# Changing a nanobody against 3-oxoacyl-[acyl-carrier protein] reductase

The target was 3-oxoacyl-[acyl-carrier protein] reductase from Bacillaceae.

Target sequence, possibly a single domain: MVDHTEEEWEQMIKGNLDAVFHLLKLTVPAMRSQQFGRIVNYGFQSANTAAGWINRAAFSAAKVGLVSLTKSIAYEEAEHGITANMVCPGDIIGEMKEATILESRKKHDPYTPIGRSGTGEDIARMVLFFCENKSDMITGTVVDVNGGLDVIHQQRK

Starting nanobody, numbered sequentially along the chain: QVQLVESGGGSVQAGGSLRLSCAASGSIFRILVMGWYRQAPGKQRELVAAIFLFDLTNYADFVKGRFTISRDNAKNTVYLQMNSLKPEDTAVYYCKAFLITREDLDGIDYYWGQGTQVTVSS

This is the structural model for those sequences.
């Protein structure tokens, strides 16, 4: 953390927290006017438990702050038919960002408990589900979509 | 690095029209939102209009149908057609864009243009 420049810190806060605040200021009034809105923010694995990230402290700090902002907006705007949730992907390796689930199933991934890499399709399906009209009961939720990563308490040797 | 360059400002008589343009250039992976803000001397910068994905638009109340925002995705350019201009519309008009510059999605970047002066005489 101490090896981050002030500029690197500011960039991460600006791009991963402040930008979302500014976008919400642009979009929420219109959502209120329509009495309908769906906000889906992007986190990282275990952001909801305030996880750190080696060599990415500014990024993880910004995203943990975004968890709190997501929950605040979810509560404050619920009366206006607006929901706010967060999707936290696991490791999506390079080319898998653009892959289908069927393509990912053809390759073994020993690091993911379900045995395959996450894909953009995995994330998109969750986003679409949150955006459905009938998803109004689901707000303030942070969901990991990572195939079972980090769900087990790790024991020391 | 991303730059936003505004053009089309100038002086007009009340009731006249101007068309502002803002071209985004540089390392751009995807533009999410583009919009126009204005700032009169001694006042805070205020939203005029924004255009989102799928050409969804948002206008400030003071626009009252006089201005239209549009964009050309192929040119990364946003336009503001300003009709029925009033002296109260005199301000520096700024372009703002929210965009992604990086393949790894390390967050959303946002940039301001340098501003273009609009002066409306009575």
């Amino acid at each position: 953390m101490v090896d981050h420049t002030e500029e690197e810190w500011e960039q991460m806060i600006k791009g991963n927290l402040d930008a979302v605040f500014h976008l919400l200021k642009l979009t929420v009034p219109a959502m209120r006017s329509q009495q309908f809105g769906r906000i889906v923010n992007y986190g990282f694995q275990s952001a909801n438990t305030a996880a750190g990230w080696i060599n990415r402290a500014a990024f993880s700090a910004a995203k943990v702050g975004l968890v709190s902002l997501t929950k605040s907006i979810a509560y404050e705007e619920a009366e206006h038919g607006i929901t706010a949730n967060m999707v936290c992907p696991g490791d999506i390796i390079g080319e898998m960002k653009e892959a289908t689930i069927l393509e990912s199933r053809k390759k073994h991934d020993p690091y993911t408990p379900i045995g395959r890499s996450g894909t953009g399709e995995d994330i998109a399906r969750m986003v679409l589900f949150f955006c459905e009209n009938k998803s109004d009961m689901i707000t303030g939720t942070v969901v990991d979509v990572n195939g079972g990563l980090d769900v087990i308490h790790q024991q020391r040797k | 690095q991303v730059q936003l360059v505004e053009s089309g400002g100038g002086s007009v008589q009340a009731g006249g029209s101007l068309r502002l343009s803002c071209a985004a250039s540089g390392s751009i992976f995807r533009i999410l939102v583009m919009g126009w803000y204005r700032q009169a001397p001694g006042k805070q910068r205020e939203l005029v209009a924004a255009i989102f994905l799928f050409d969804l638009t948002n206008y400030a109340d003071f626009v009252k149908g006089r201005f239209t925002i549009s964009r050309d995705n192929a040119k990364n350019t946003v336009y503001l057609q300003m009709n029925s201009l009033k002296p109260e519309d005199t301000a520096v008009y700024y372009c703002k864009a929210f965009l992604i510059t990086r393949e790894d999605l390390d967050g959303i970047d946002y940039y301001w243009g340098q501003g273009t002066q609009v002066t409306v005489s009575s």

All structures and binding outcomes here were computed by a prediction model, not measured in the lab.

## Step 1: p.Asp106Arg and p.Gly107Pro

The starting nanobody was the first template, the best design so far. In its CDR3 loop, Asp106 formed a salt bridge with target Arg56 and a backbone hydrogen bond to target Asn16, while Gly107 grazed target Gly15 and Asn16.

Replacing both was predicted to weaken binding greatly, and no reliable complex emerged. Arginine may have repelled Arg56, and proline may have strained the loop.

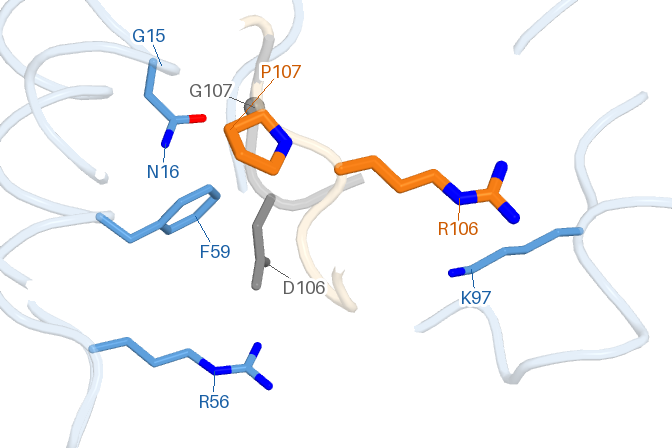
Binder p.Asp106Arg and p.Gly107Pro near target Gly15, Asn16 and Arg56, with old side chains gray, new ones orange and target residues blue. Only one of the repeated predictions is pictured each time, with dashes for its possible hydrogen bonds; the discussion ignores those that don't recur across predictions.

## Step 2: p.Gly107Asp

This change added an acidic side chain where binder Gly107 brushed target Gly15 and Asn16.

The predicted effect was strongly negative, and the binding mode became uncertain. The loop probably needed glycine's small size or backbone freedom to lie so close to the target helix.

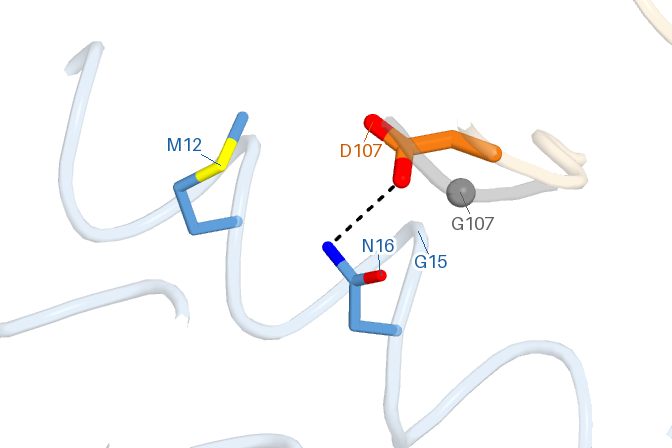
Binder p.Gly107Asp with target Met12, Gly15 and Asn16.

## Step 3: p.Phe52Tyr

In CDR2, Phe52 rested against target Leu26 and Thr27. Tyrosine added a hydroxyl to its ring.

The variant was inferior by the score, although Tyr52 kept both contacts and gained a hydrogen bond to the backbone of Leu26. That bond may not have repaid the cost of taking the hydroxyl out of water.

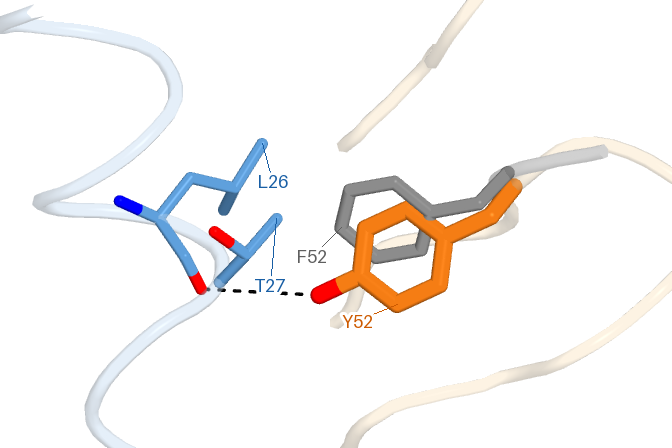
Binder p.Phe52Tyr with target Leu26 and Thr27.

## Step 4: p.Phe52His and p.Asp106Thr

Histidine replaced the binder ring lying on target Leu26 and Thr27, and threonine replaced the aspartate paired with target Arg56.

Predicted binding weakened sharply, with no dependable pose. A more polar ring on a largely nonpolar patch could have been responsible, as could the removal of the negative charge.

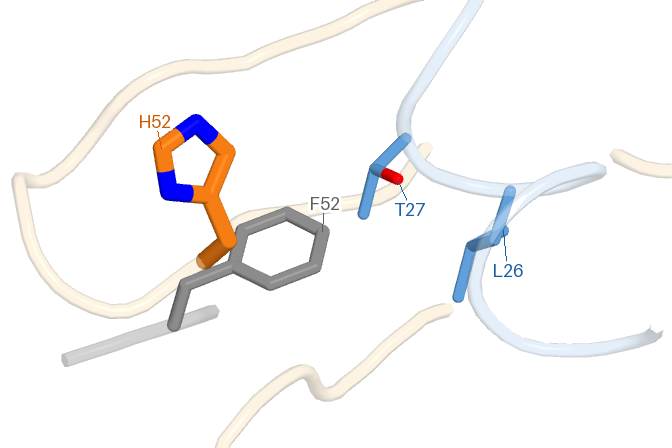
Binder p.Phe52His with target Leu26 and Thr27.

## Step 5: p.Asp106Gln and p.Ile108Thr

Alongside Asp106, the partner of target Arg56, this step changed CDR3 Ile108. That residue covered target Ala19 and shared a backbone-to-backbone hydrogen bond with target Gly15.

By the score, the pair was far inferior, and the nanobody could not be placed with confidence. Glutamine cannot form a salt bridge and threonine offers less nonpolar surface, so either may have loosened the loop.

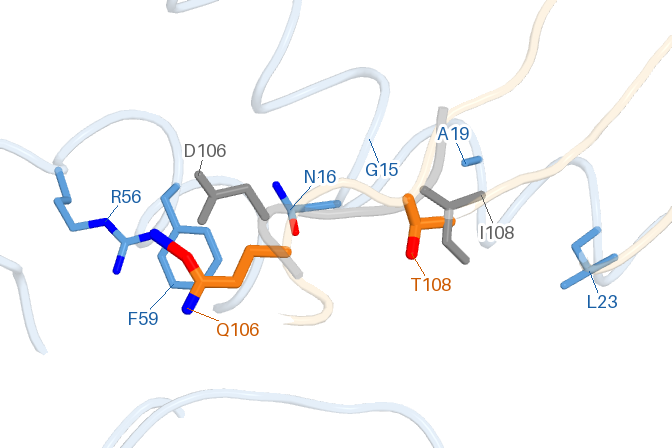
Binder p.Asp106Gln and p.Ile108Thr with target Gly15, Asn16, Ala19 and Arg56.

## Step 6: p.Phe52Trp and p.Tyr110His

Two binder rings were exchanged: Phe52, on target Leu26 and Thr27, and CDR3 Tyr110, on target Lys14, Ala19 and His22.

The predicted effect was large and negative, leaving no trustworthy structure. Tryptophan may have been too bulky, or histidine too small and polar to cover tyrosine's patch.

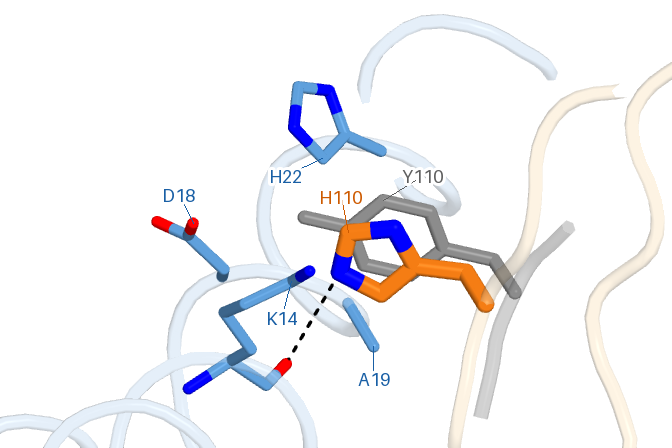
Binder p.Tyr110His with target Lys14, Asp18, Ala19 and His22.

## Step 7: p.Ile108Leu

Binder Ile108, which contacted target Gly15 and Ala19, became its isomer leucine.

This was predicted to weaken binding. Leu108 still touched Ala19 but lost the backbone hydrogen bond to Gly15. New contacts from binder Leu105 to target Tyr42, and a salt bridge from binder Asp109 to target Lys14, did not compensate. Isoleucine's branching next to the backbone may have helped hold the loop in position.

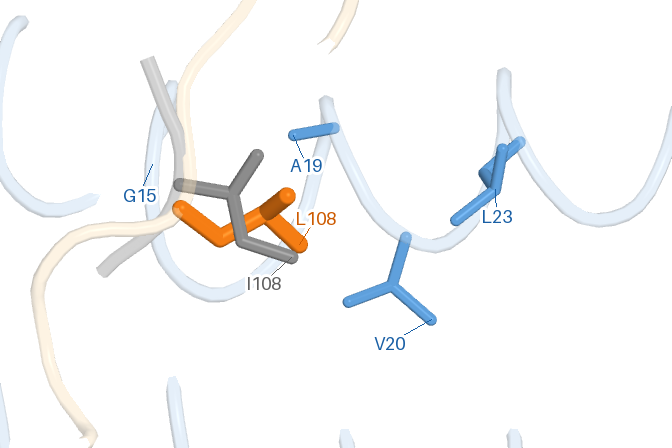
Binder p.Ile108Leu with target Gly15, Ala19, Val20 and Leu23.

## Step 8: p.Phe54Ala and p.Leu105Ile

CDR2 Phe54 had no consistent contact with the target, and CDR3 Leu105 only skimmed target Lys97.

Together the changes were predicted to strengthen binding, and this variant became the template. Neither Ala54 nor Ile105 touched the target steadily, so their contacts did not explain the gain, and neither could be credited alone.

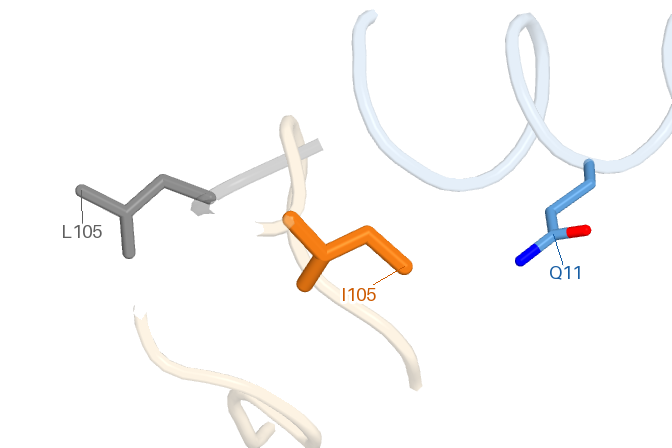
Binder p.Leu105Ile near target Gln11, with the old binder laid onto the new pose.

## Step 9: p.Asn58Asp and p.Ile108Pro

CDR2 Asn58 hydrogen-bonded to the backbone of target Leu26, while binder Ile108 engaged target Gly15 and Ala19.

The variant proved far inferior by the score and lacked a credible pose. Aspartate's side chain cannot normally donate a hydrogen bond, and neither can proline's backbone, so both links to the target backbone may have suffered.

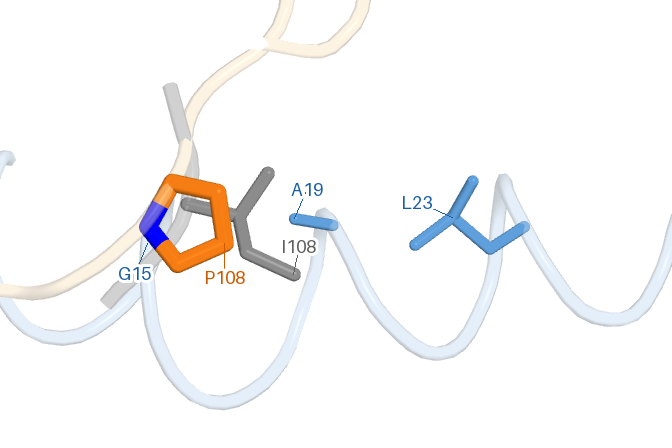
Binder p.Ile108Pro with target Gly15, Ala19 and Leu23, the variant laid onto the earlier design's pose.

## Step 10: p.Phe52Met

In the current template, Phe52 leaned on target Thr27. Methionine offered a flexible nonpolar chain instead.

The predicted effect was negative. Met52 touched target Thr27 and Ala30, and binder Leu56 also reached Ala30. However, binder Tyr110 lost a backbone hydrogen bond to target Lys14 and its contact with target Asp18. The rigid phenyl ring may have helped set the angle of the whole nanobody.

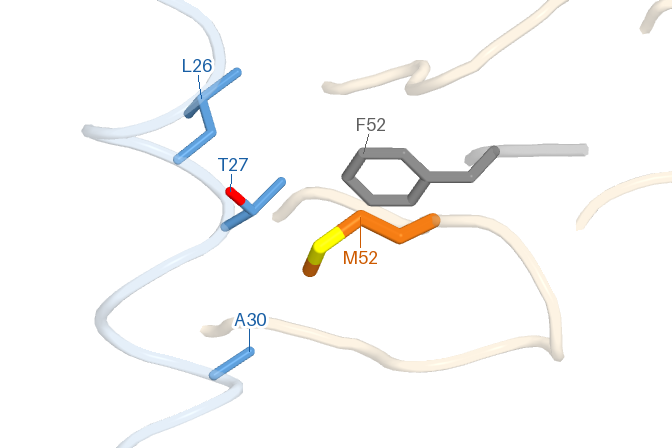
Binder p.Phe52Met with target Leu26, Thr27 and Ala30.

## Step 11: p.Lys96Arg

At the base of CDR3, Lys96 scarcely reached target His22. Arginine preserved its positive charge.

The change was superior by the score and was carried into the template. Arg96 packed against His22, probably because its longer side chain and flat guanidinium group met the histidine ring more fully.

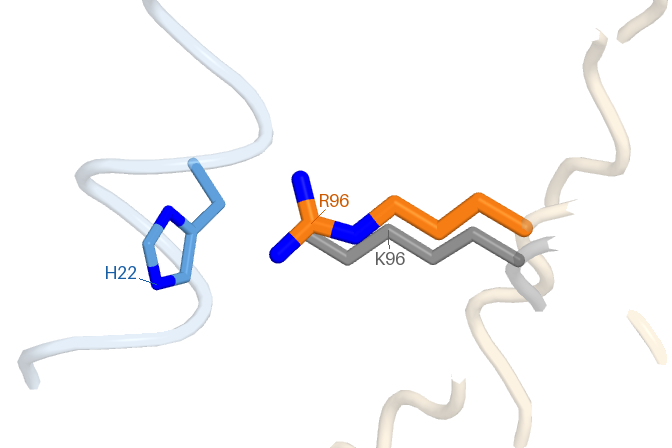
Binder p.Lys96Arg with target His22.

## Step 12: p.Ile108Leu and p.Tyr110Ser

Binder Ile108 sat at target Gly15 and Ala19, and binder Tyr110 now spanned target Lys14, Asp18, Ala19 and His22.

Changing both was predicted to weaken binding severely, and no convincing complex was found. Leucine had already been unfavorable alone, and serine probably added to the loss by leaving tyrosine's broad patch uncovered.

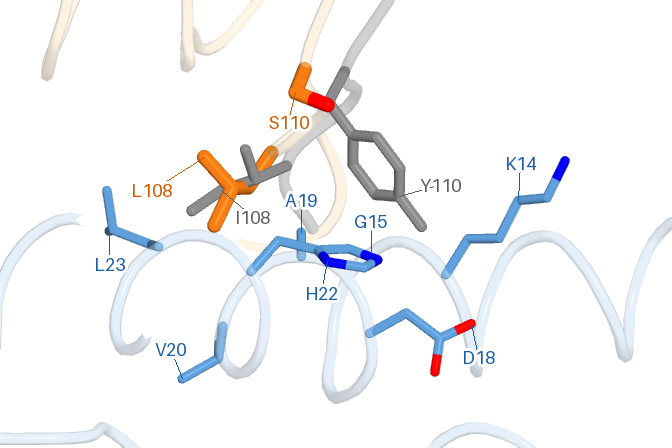
Binder p.Ile108Leu and p.Tyr110Ser with target Lys14, Gly15, Asp18, Ala19 and His22.

## Step 13: p.Phe98Tyr and p.Asp106Ser

CDR3 Phe98 nestled against target His22, Leu23 and Leu26. Binder Asp106 paired with target Arg56 and touched target Phe59.

The result was inferior by the score. Tyr98 kept His22 and Leu23 but not Leu26, Ser106 made no lasting contact, and binder Arg96 lost its packing on His22. The missing salt bridge was a plausible cause, though the added hydroxyl on the ring may also have disturbed the fit.

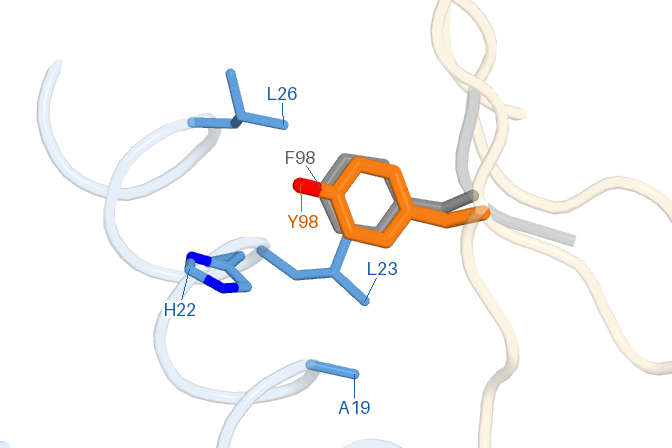
Binder p.Phe98Tyr with target Ala19, His22, Leu23 and Leu26.

## Step 14: p.Ile108Arg and p.Tyr110Phe

Arginine replaced the binder isoleucine over target Gly15 and Ala19. Phenylalanine removed the hydroxyl from the binder tyrosine on target Lys14, Asp18, Ala19 and His22.

The predicted effect was heavily negative, and the pose was unreliable. A long, charged side chain seemed ill suited to the small nonpolar spot at Ala19, but the hydroxyl's contribution remained unknown.

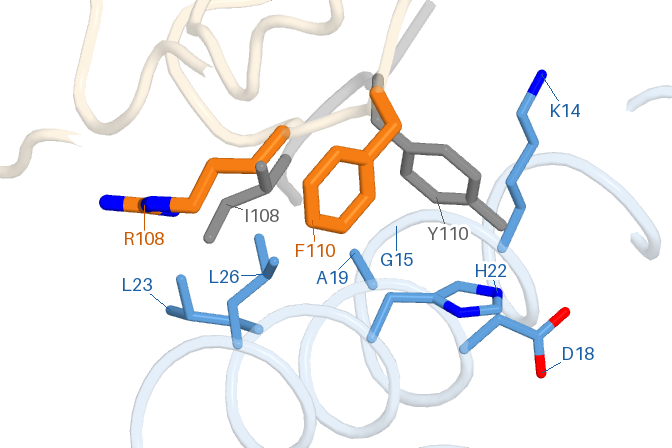
Binder p.Ile108Arg and p.Tyr110Phe with target Lys14, Gly15, Asp18, Ala19 and His22.

## Step 15: p.Phe52Tyr and p.Tyr110Trp

Both binder side chains grew: Phe52 on target Leu26 and Thr27, and Tyr110 on target Lys14, Asp18, Ala19 and His22.

Binding was predicted to weaken greatly, with no well-defined complex. Tyr52 alone had cost less in an earlier template, suggesting that tryptophan also fitted poorly.

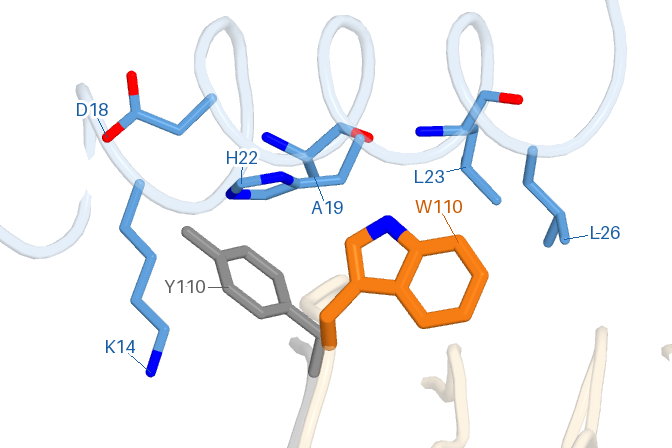
Binder p.Tyr110Trp with target Lys14, Asp18, Ala19 and His22, the variant laid onto the earlier design's pose.

## Step 16: p.Asn58Leu and p.Ile100Leu

Binder Asn58 supplied a hydrogen bond to the backbone of target Leu26, whereas CDR3 Ile100 had no regular target contact.

The predicted effect was positive, and both changes were kept. Leu58 packed on target Leu26 and Ala30, while Leu100 still made no steady contact. Nonpolar packing may have suited this patch better than the hydrogen bond, although neither change was tested alone.

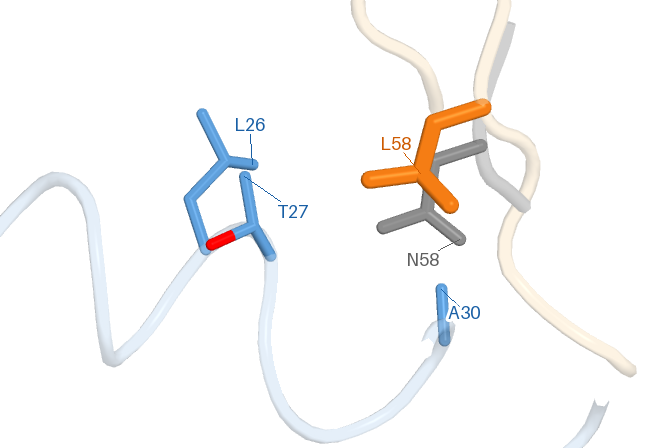
Binder p.Asn58Leu with target Leu26, Thr27 and Ala30.

## What the predictions favor for this target

The best design came from step 16 and carried p.Phe54Ala, p.Asn58Leu, p.Lys96Arg, p.Ile100Leu and p.Leu105Ile. It was far superior to the start by the score, with a confidently modelled interface.

Final sequence: QVQLVESGGGSVQAGGSLRLSCAASGSIFRILVMGWYRQAPGKQRELVAAIFLADLTLYADFVKGRFTISRDNAKNTVYLQMNSLKPEDTAVYYCRAFLLTREDIDGIDYYWGQGTQVTVSS

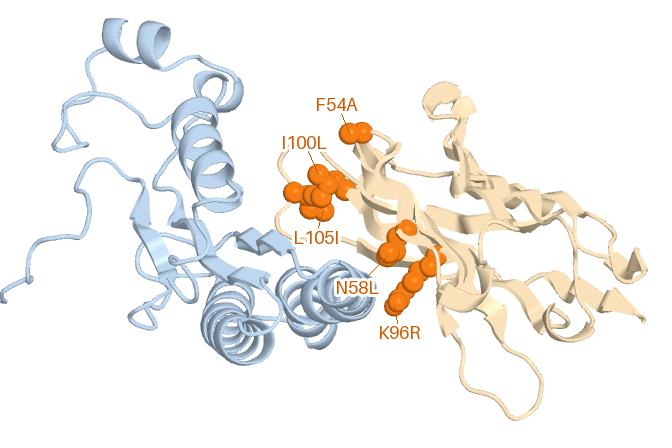
The final complex, with the target pale blue, the binder pale orange and side chains that differ from the start as orange spheres.

The predictions favored nonpolar cover for the helical patch around target Leu26, supplied by binder Leu47, Ala50, Phe52 and Leu58. At position 52, phenylalanine outperformed both tyrosine and methionine. Nearby, binder Phe98 covered target His22 and Leu23, and arginine was preferred to lysine at binder position 96, against His22.

Along CDR3, the favored pattern was a negative charge at 106 for target Arg56, glycine at 107, β-branched nonpolar isoleucine at 108 over target Ala19, and tyrosine at 110 across target Lys14, Asp18, Ala19 and His22. Binder Gly107 and Ile108 also made backbone hydrogen bonds to target Asn16 and Gly15, respectively.

The predictions argued against altering these four residues. Every variant that did so fared worse, although positions 106 and 110 were only changed alongside others. Binder Glu103 ended up near the like-charged target Glu98, a possible repulsion that remained untested.